Reading the interface of a minibinder against a putative glyoxal reductase

An arginine on a loop, offering both a positive tip and a long hydrocarbon stem, marks this site on the target, a putative bacterial glyoxal reductase. The binder, an 89-residue minibinder, faces it mainly with its second and third helices.

Target sequence: MESMSTITSPGDTHRLNNGLPMPGIGYGTYLSPDDEAGVRCILDALEAGYRLIDTASLYGNEDTVGRAVRESALPREEIFITSKIWNTDQGYDSTLRAFDASMQLLQMDYLDLYLIHWPVPAGHADDYRQLNRETWKAMEQLYRDGRIKAIGVSNFLSHHLEALMDRAEVMPMVNQLEINPRYHQTATAAFCRENGILVESWGPLARGGALEEPILRRIADRHNKSVAQICIRWVLQRGIVPLPKSAHKNRIRANLDVFDFSLDGEDMALIETMDAPGNYSIHPDYLSEE

Starting binder sequence: SKKERKIELTKEILDAVELIKDDPDEEAIKEAREELLKVEAKNKGDKNVIEFMRIFFMVYEDNDPEEKKSYINELQEEAEKYLEKVKAQ

Backbone model:
């Protein structure tokens, strides 16, 4: 990794391994409404200061994201948009078609970041490596054509990344992983760092489960912050891009109020005790039917 | 079969909704969350499961009791409607 920049405001960026600036915190849209309320949530996030909006074809809200971007007062180039190709669309030609469908829904001329959503689609335990490679070839073409400014992966552990990188012409720039105070992914994050791959964190609050943790409540009380703010700050201090999600305007704003304090070594050591290898919600190697 | 899985899935969702239907406390909502996350993990990519989870997380994240009741009712209605749709196929 060329350097790890400290993110000190919502507008600060990391530099990807191709030189592209990427915001240090983003707004996650999984399970967000896909209607007028969803447009309002995204507009609220942009108004609060978010400049990265994370969606995917699977979420069913790409048209909502596109609409919010067009309705905002911000120029398109100031907003970083991520989408992802779903498992059943992996393959060279199907990736090209899925990308065009996503761009039609977004109504955008280019995408900032496009991710392979999962490494192992259901039913592909024995051939996912070749499927990923063909998907990646299509993404490399779209990248070289200027349709996508950066390409990466999501939920790839080190063995998935090694298989992809073995024959890749363009190295993945981002890996979006399940990371929260209960599930650290220390080994995979270290592998990404060693290979110049920026890590994003989905579910930084453990999808609400972190709010119940006594250790996090104690740390939050010490800092006069919410548990959500502790989780987000912890991810930031690891040099990882958190993607919190909320449909409530006050919480959207509060999730950005994480730059006026720091977790000290004692705080970080306490959170280290919370990690366990079984604390994932969805494991990328284990079967999920359809 | 795929249809059998969809019926079983919808019943699992309705069972979780039963936990929170009648003035739930925080523990009941937490339990429903854990059950619905298991359903989601078993059925990753199912668009109907995504819709159920979307509605459920409005319940989970909302601080207003009247809004929570509204989302609980919506979740139950959508799950029952989906079950009837699956049975009719």
């Amino acid at each position: 990794m060329e350097s790890m920049s400290t993110i000190t405001s919502p507008g600060d960026t990391h530099r990807l391994n191709n030189g592209l600036p990427m915001p240090g915190i983003g707004y996650g849209t999984y399970l967000s409404p896909d209607d007028e309320a969803g447009v309002r949530c995204i507009l609220d996030a942009l108004e609060a200061g978010y400049r990265l909006i994370d969606t995917a074809s699977l979420y069913g809200n790409e048209d909502t994201v596109g609409r919010a971007v067009r309705e905002s007062a911000l120029p398109r180039e100031e907003i970083f948009i991520t989408s992802k190709i779903w498992n059943t669309d992996q393959g060279y030609d199907s990736t090209l078609r899925a990308f065009d469908a996503s761009m039609q829904l977004l109504q955008m001329d280019y995408l900032d970041l496009y991710l392979i959503h999962w490494p192992v689609p259901a039913g592909h335990a024995d051939d996912y490596r070749q499927l990923n490679r063909e998907t990646w070839k299509a993404m490399e073409q779209l990248y070289r054509d200027g349709r996508i400014k950066a390409i990466g992966v999501s939920n790839f552990l080190s063995h998935h990344l090694e298989a992809l990188m073995d024959r890749a012409e363009v190295m993945p720039m981002v890996n979006q992983l399940e990371i929260n105070p209960r599930y650290h992914q220390t080994a995979t994050a270290a592998f990404c760092r060693e290979n110049g791959i920026l890590v994003e964190s989905w579910g930084p609050l453990a999808r609400g489960g972190a709010l119940e943790e006594p250790i996090l409540r104690r740390i939050a009380d010490r800092h006069n912050k919410s548990v959500a703010q502790i989780c987000i700050r912890w991810v930031l201090q690891r040099g990882i891009v958190p993607l919190p999600k909320s449909a409530h305007k006050n919480r959207i704003r509060a999730n950005l109020d994480v730059f006026d304090f720091s977790l000290d070594g004692e705080d970080m050591a306490l959170i280290e005790t919370m990690d366990a290898p079984g604390n994932y919600s969805i494991h990328p190697d284990y079967l999920s039917e359809e | 079969s795929k249809k059998e899985r969809k019926i079983e899935l919808t019943k699992e969702i309705l069972d979780a909704v039963e936990l929170i239907k009648d003035d739930p406390d925080e523990e009941a909502i937490k339990e429903a969350r854990e059950e619905l996350l298991k359903v989601e993990a078993k059925n990753k990519g199912d668009k109907n499961v995504i819709e159920f989870m979307r509605i459920f997380f409005m319940v989970y994240e909302d601080n207003d009791p009247e809004e929570k009741k509204s989302y609980i009712n919506e979740l139950q209605e959508e799950a029952e409607k989906y079950l009837e749709k699956v049975k009719a196929q």

All structures and outcomes here are computed, and none has been checked by experiment. Each edit is made to the incumbent, the best binder so far.

1. The binder's Leu37, in helix 2, rests against that arginine, target Arg207. Would predicted binding be better or worse after Leu37Lys? Far worse, and the starting design stays. The variant cannot be placed on the target with confidence. Lysine probably spoils a nonpolar contact while bringing one positive charge up against another.

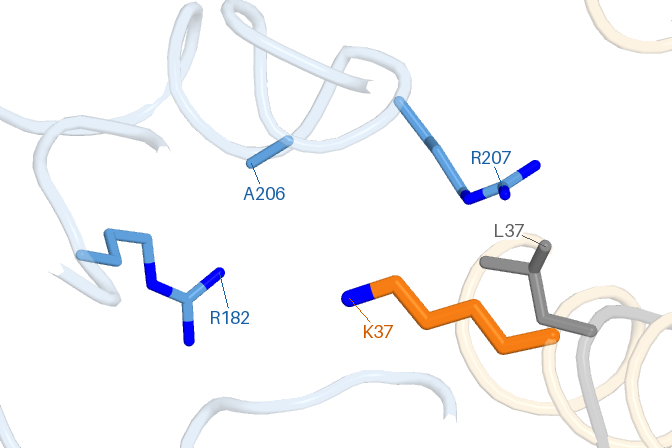
Leu37Lys, with the old side chain in gray, the new one in orange, and target Arg182, Ala206 and Arg207 in blue. Only one of the repeated predictions is pictured each time, with dashes for its possible hydrogen bonds; the text follows the consensus of the predictions, so the two can differ.

2. Gly45, in a binder loop, grazes target Leu58 and Trp86. Is a colleague right to expect poorer binding from Gly45Tyr? Yes, the prediction is much poorer, and the edit is dropped. No reliable pose emerges. The ring may find no room, or the loop may need a backbone shape that glycine adopts most easily.

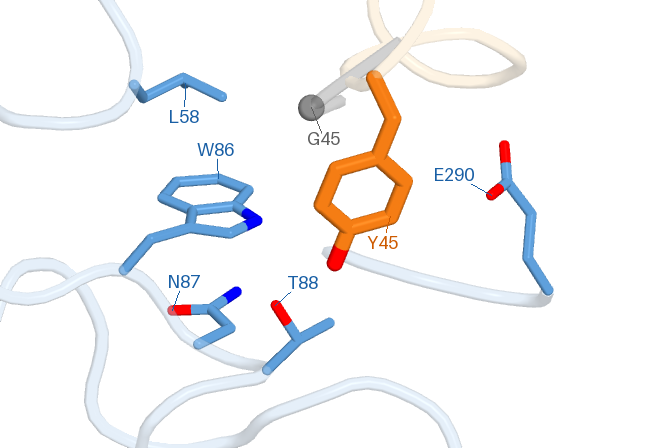
Gly45Tyr with target Leu58, Trp86, Asn87, Thr88 and Glu290.

3. The binder's Glu40, in helix 2, lies against target Tyr30, hydrogen-bonds to it and forms a salt bridge with target Arg207. Is the Glu40Asp variant predicted to bind less well than the incumbent? Yes, less well, so glutamate stays. The variant's placement is uncertain. Aspartate keeps the charge but is one carbon shorter, and may be unable to reach both partners.

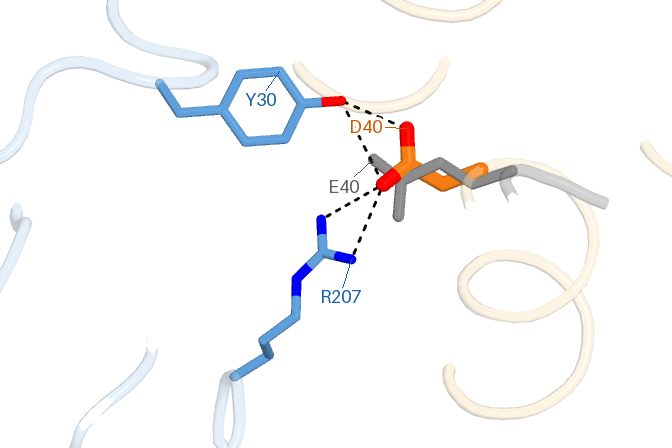
Glu40Asp with target Tyr30 and Arg207.

4. Asn43, in a binder loop, makes only glancing contact with target Ser288 and Glu289. Would modelled binding improve or suffer after Asn43Ser? It suffers greatly, and the incumbent stands. There is no dependable pose, and such faint original contacts do not explain the loss. Asparagine may help shape the binder's own loop.

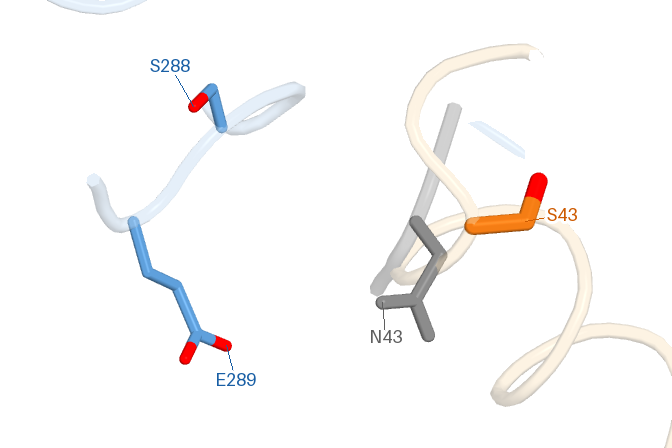
Asn43Ser with target Ser288 and Glu289.

5. The binder's Asp62, in the loop after helix 3, leans on target His248. Is it true, as a colleague thinks, that Asp62Ser weakens predicted binding? No, it strengthens it greatly, and this variant becomes the incumbent. Serine hardly meets His248. Binder Arg33 gains contact with target Gly208 and a salt bridge to target Glu212, and binder Arg54 reaches target Asp34. Arg33 loses its hydrogen bond to target Ala206, and binder Tyr60 leaves target Gly208. Removing the carboxylate may let the binder settle more favorably across the site.

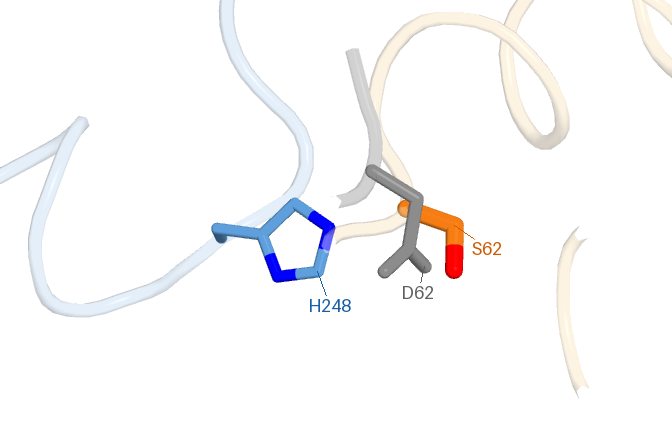
Asp62Ser beside target His248.

6. The binder's Glu61, in helix 3, hydrogen-bonds with target Ser246, Ala247, His248 and Arg251, and also pairs its charge with that arginine. Should the Glu61Asp variant be expected to bind less well? Yes, far less well, and it is set aside. Of those partners, aspartate keeps only Arg251, and binder Arg33 loses its salt bridge to target Glu212. The shorter side chain apparently cannot span this stretch of the target.

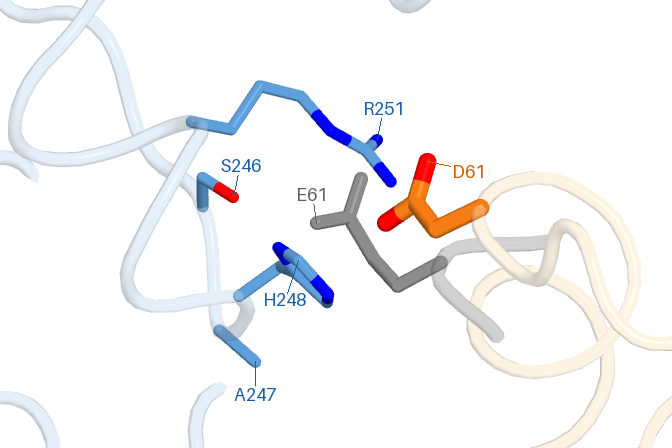
Glu61Asp with target Ser246, Ala247, His248 and Arg251.

7. The binder's Lys6, in helix 1, has no lasting contact with the target. Would predicted binding be better or worse after Lys6Leu? Neither, it is similar, and the edit is not kept. Leucine finds no steady partner either. Some contacts shift elsewhere, but this position seems to contribute little to the interface.

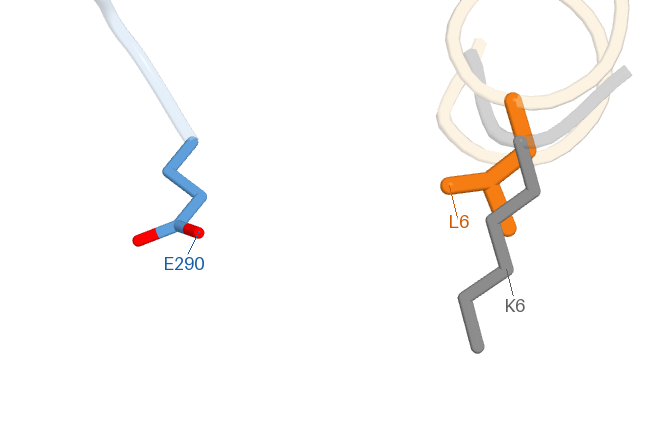
Lys6Leu with target Glu290.

8. The binder's Phe57, in helix 3, sits against target Leu31 and Ser246. A colleague expects Phe57Trp to bind more poorly; does the prediction agree? No, it indicates stronger binding, and the variant takes over as incumbent. Tryptophan keeps Leu31 and touches target Arg207 in place of Ser246, which also loses contact with binder Glu61. The larger ring plausibly helps by bridging the leucine and the arginine.

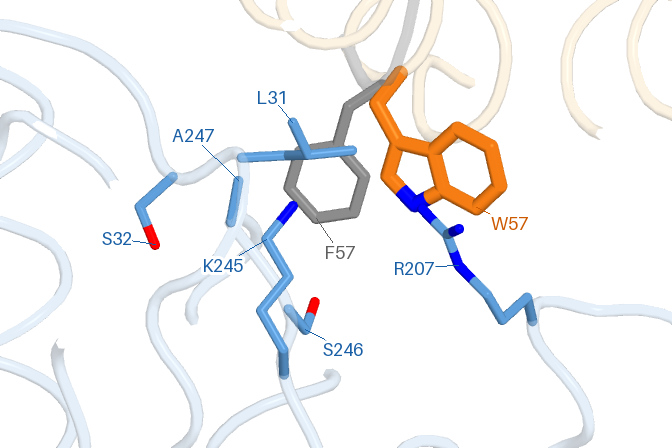
Phe57Trp among target residues including Leu31, Arg207, Lys245 and Ser246.

9. Binder Glu61 now forms a salt bridge with target Lys245 and a hydrogen bond to the backbone of target Ala247, while its own backbone bonds to target His248 and Arg251. Is the Glu61Ser variant computed to bind less well? Yes, by a wide margin, so glutamate remains. No trustworthy pose is found. Serine lacks both charge and length, and the aspartate result suggests that charge without length is not enough.

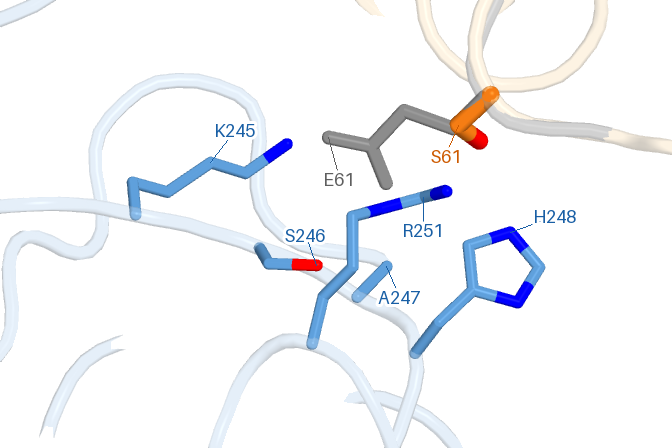
Glu61Ser, laid onto the earlier design's pose, with target Lys245, Ser246, Ala247, His248 and Arg251.

10. The binder's Arg33, in helix 2, hydrogen-bonds to the backbone of target Arg207 and pairs with target Glu212. Would Arg33Leu help or hurt predicted binding? It hurts, and arginine is retained. Leucine only brushes Arg207, and binder Lys30 also loses contact with Glu212. The likely cause is that a shorter, nonpolar side chain can supply neither the hydrogen bond nor the salt bridge.

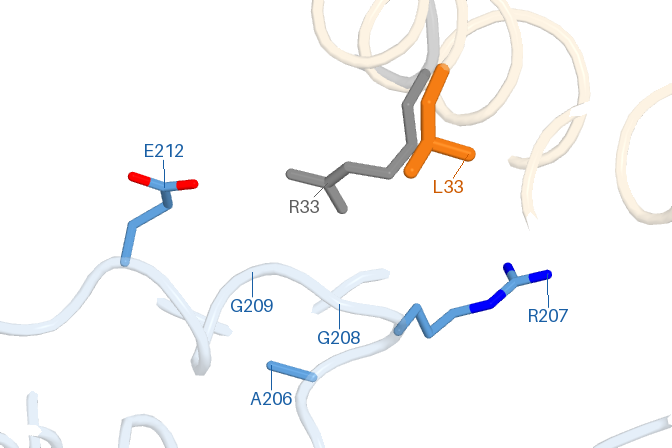
Arg33Leu with target Ala206, Arg207, Gly208, Gly209 and Glu212.

11. The binder's Met53, in helix 3, presses on target Leu31. Is a colleague right that Met53Leu should bind more poorly? No, predicted binding is comparable, and the incumbent is unchanged. Leucine covers the same target residue, which suggests that either of these similarly sized nonpolar side chains can do the job.

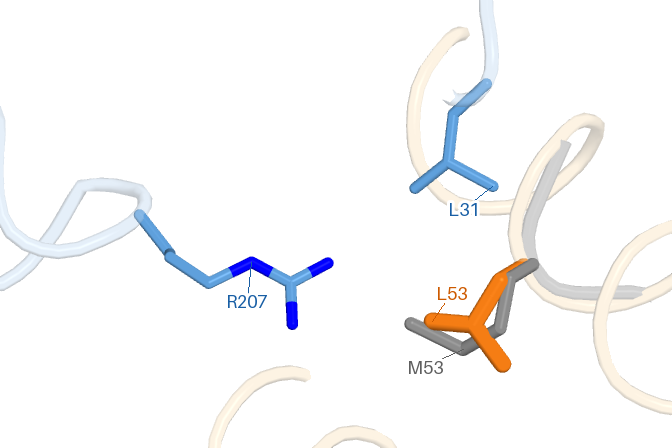
Met53Leu with target Leu31 and Arg207.

12. Asn63, in a binder loop, is only just in touch with target Arg251. Is the Asn63Asp variant predicted to bind less well? No, better, and it becomes the incumbent. Aspartate touches Arg251 just as lightly, so the contacts do not explain the gain. Longer-range attraction between the new negative charge and the arginine is one possibility.

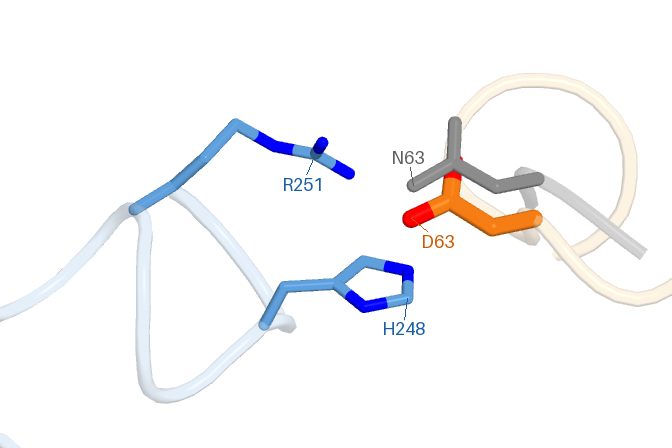
Asn63Asp with target His248 and Arg251.

13. Binder Trp57 lies across target Leu31 and Arg207. Would modelled binding be better or worse after Trp57Met? Worse, so tryptophan stays. Methionine holds only Leu31. Binder Glu61 gains polar contacts, but binder Arg33, Lys44 and Arg54 lose links to target Glu212, Trp118 and Leu31, respectively. A slim, flexible chain probably fills this space less fully than a broad ring.

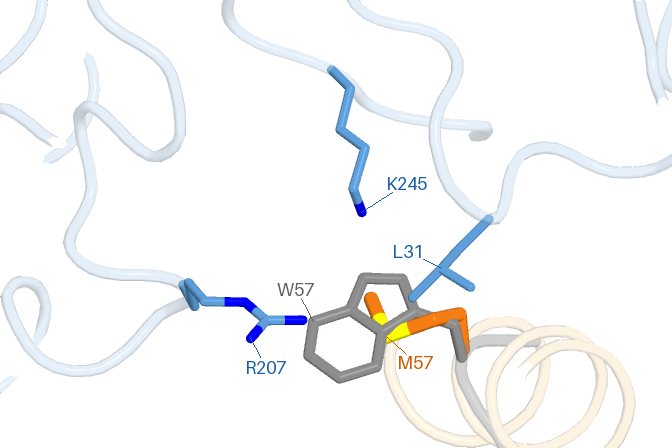
Trp57Met with target Leu31, Arg207 and Lys245.

14. Trp57Asp replaces the same binder ring between target Leu31 and Arg207. Is it true, as a colleague suspects, that predicted binding falls? Yes, steeply, and the edit is discarded. Aspartate still touches Leu31 and forms a salt bridge with target Lys245, but it loses Arg207, and binder Lys30 and Arg33 part from target Glu212. The new charge pair seems a poor exchange for a large nonpolar surface.

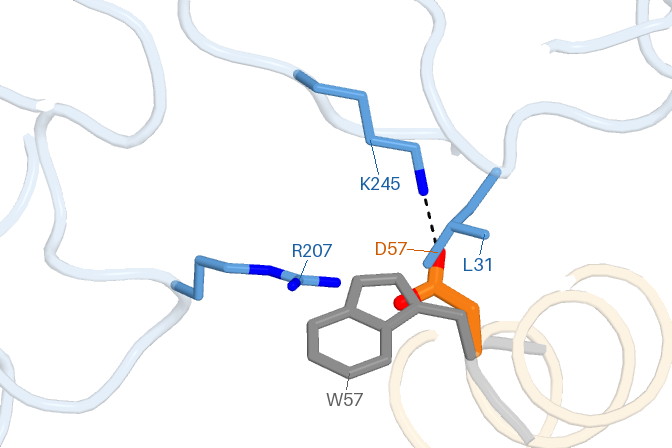
Trp57Asp with target Leu31, Arg207 and Lys245.

15. The binder's Lys42, at the end of helix 2, hydrogen-bonds through its backbone to target Ser288. Is the Lys42Val variant expected to bind less well? No, about as well, and the incumbent keeps its place. Valine makes the same bond, presumably because a backbone contact depends little on the side chain.

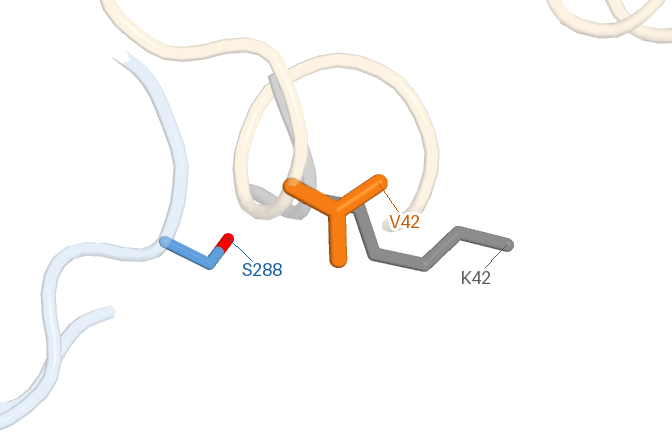
Lys42Val beside target Ser288.

16. Binder Arg33 bonds to the backbone of target Arg207, rests on target Gly208 and forms a salt bridge with target Glu212. Would predicted binding be better or worse after Arg33Gly? Worse, and arginine stays. Glycine makes no persistent contact, binder Trp57 loses target Arg207, and binder Glu61 loses its bridge to target Lys245. New contacts from helix 3 apparently do not compensate. As with leucine, the loss of arginine's long polar reach is the probable cause.

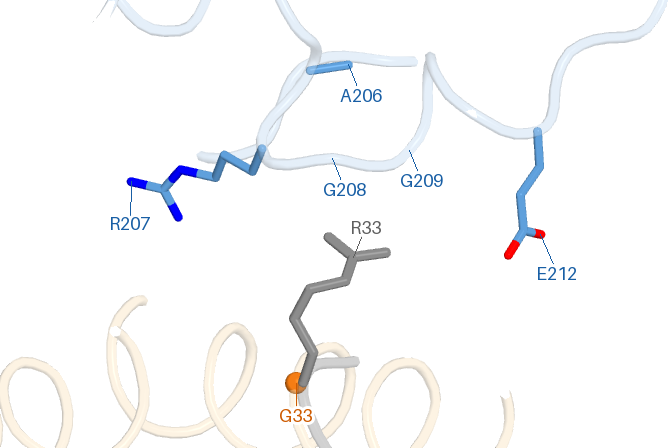
Arg33Gly with target Ala206, Arg207, Gly208, Gly209 and Glu212.

The best design of the series is variant 12, which carries Asp62Ser, Phe57Trp and Asn63Asp. It ranks far above the start, and its interface is predicted with confidence.

Final binder sequence: SKKERKIELTKEILDAVELIKDDPDEEAIKEAREELLKVEAKNKGDKNVIEFMRIFWMVYESDDPEEKKSYINELQEEAEKYLEKVKAQ

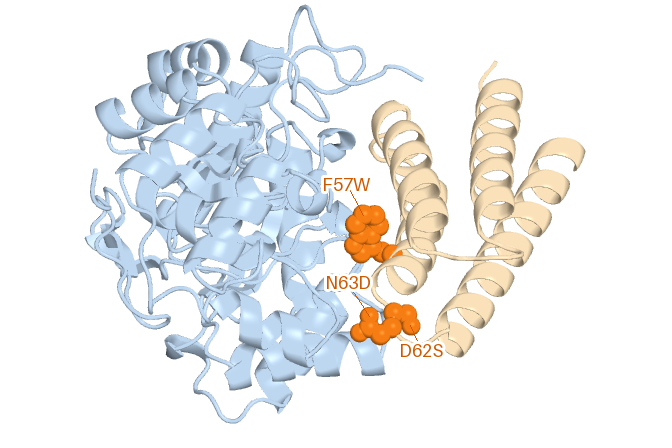
The whole final complex, with the target in pale blue, the binder in pale orange and the side chains that differ from the start as orange spheres.

Along binder helix 2, the predictions favor side chains that engage target Arg207 in different ways. Arginine at position 33 bonds to its backbone and reaches target Glu212, leucine at 37 lies against it, and glutamate at 40 meets its charge while holding target Tyr30. Along helix 3, they favor methionine or leucine at 53 over target Leu31, a large aromatic at 57, with tryptophan the best tried, and glutamate at 61 for the target stretch from Lys245 to Arg251. In the binder's loops, they favor keeping Asn43 and Gly45, with serine at 62 and aspartate at 63, although all of these touch the target only lightly.

The edits tried at binder positions 6 and 42 make little predicted difference. The changes to avoid, by these predictions, are shortening the glutamate at 40 or 61, removing the arginine at 33, and placing a positive charge at 37, a bulky ring at 45 or a small acid at 57.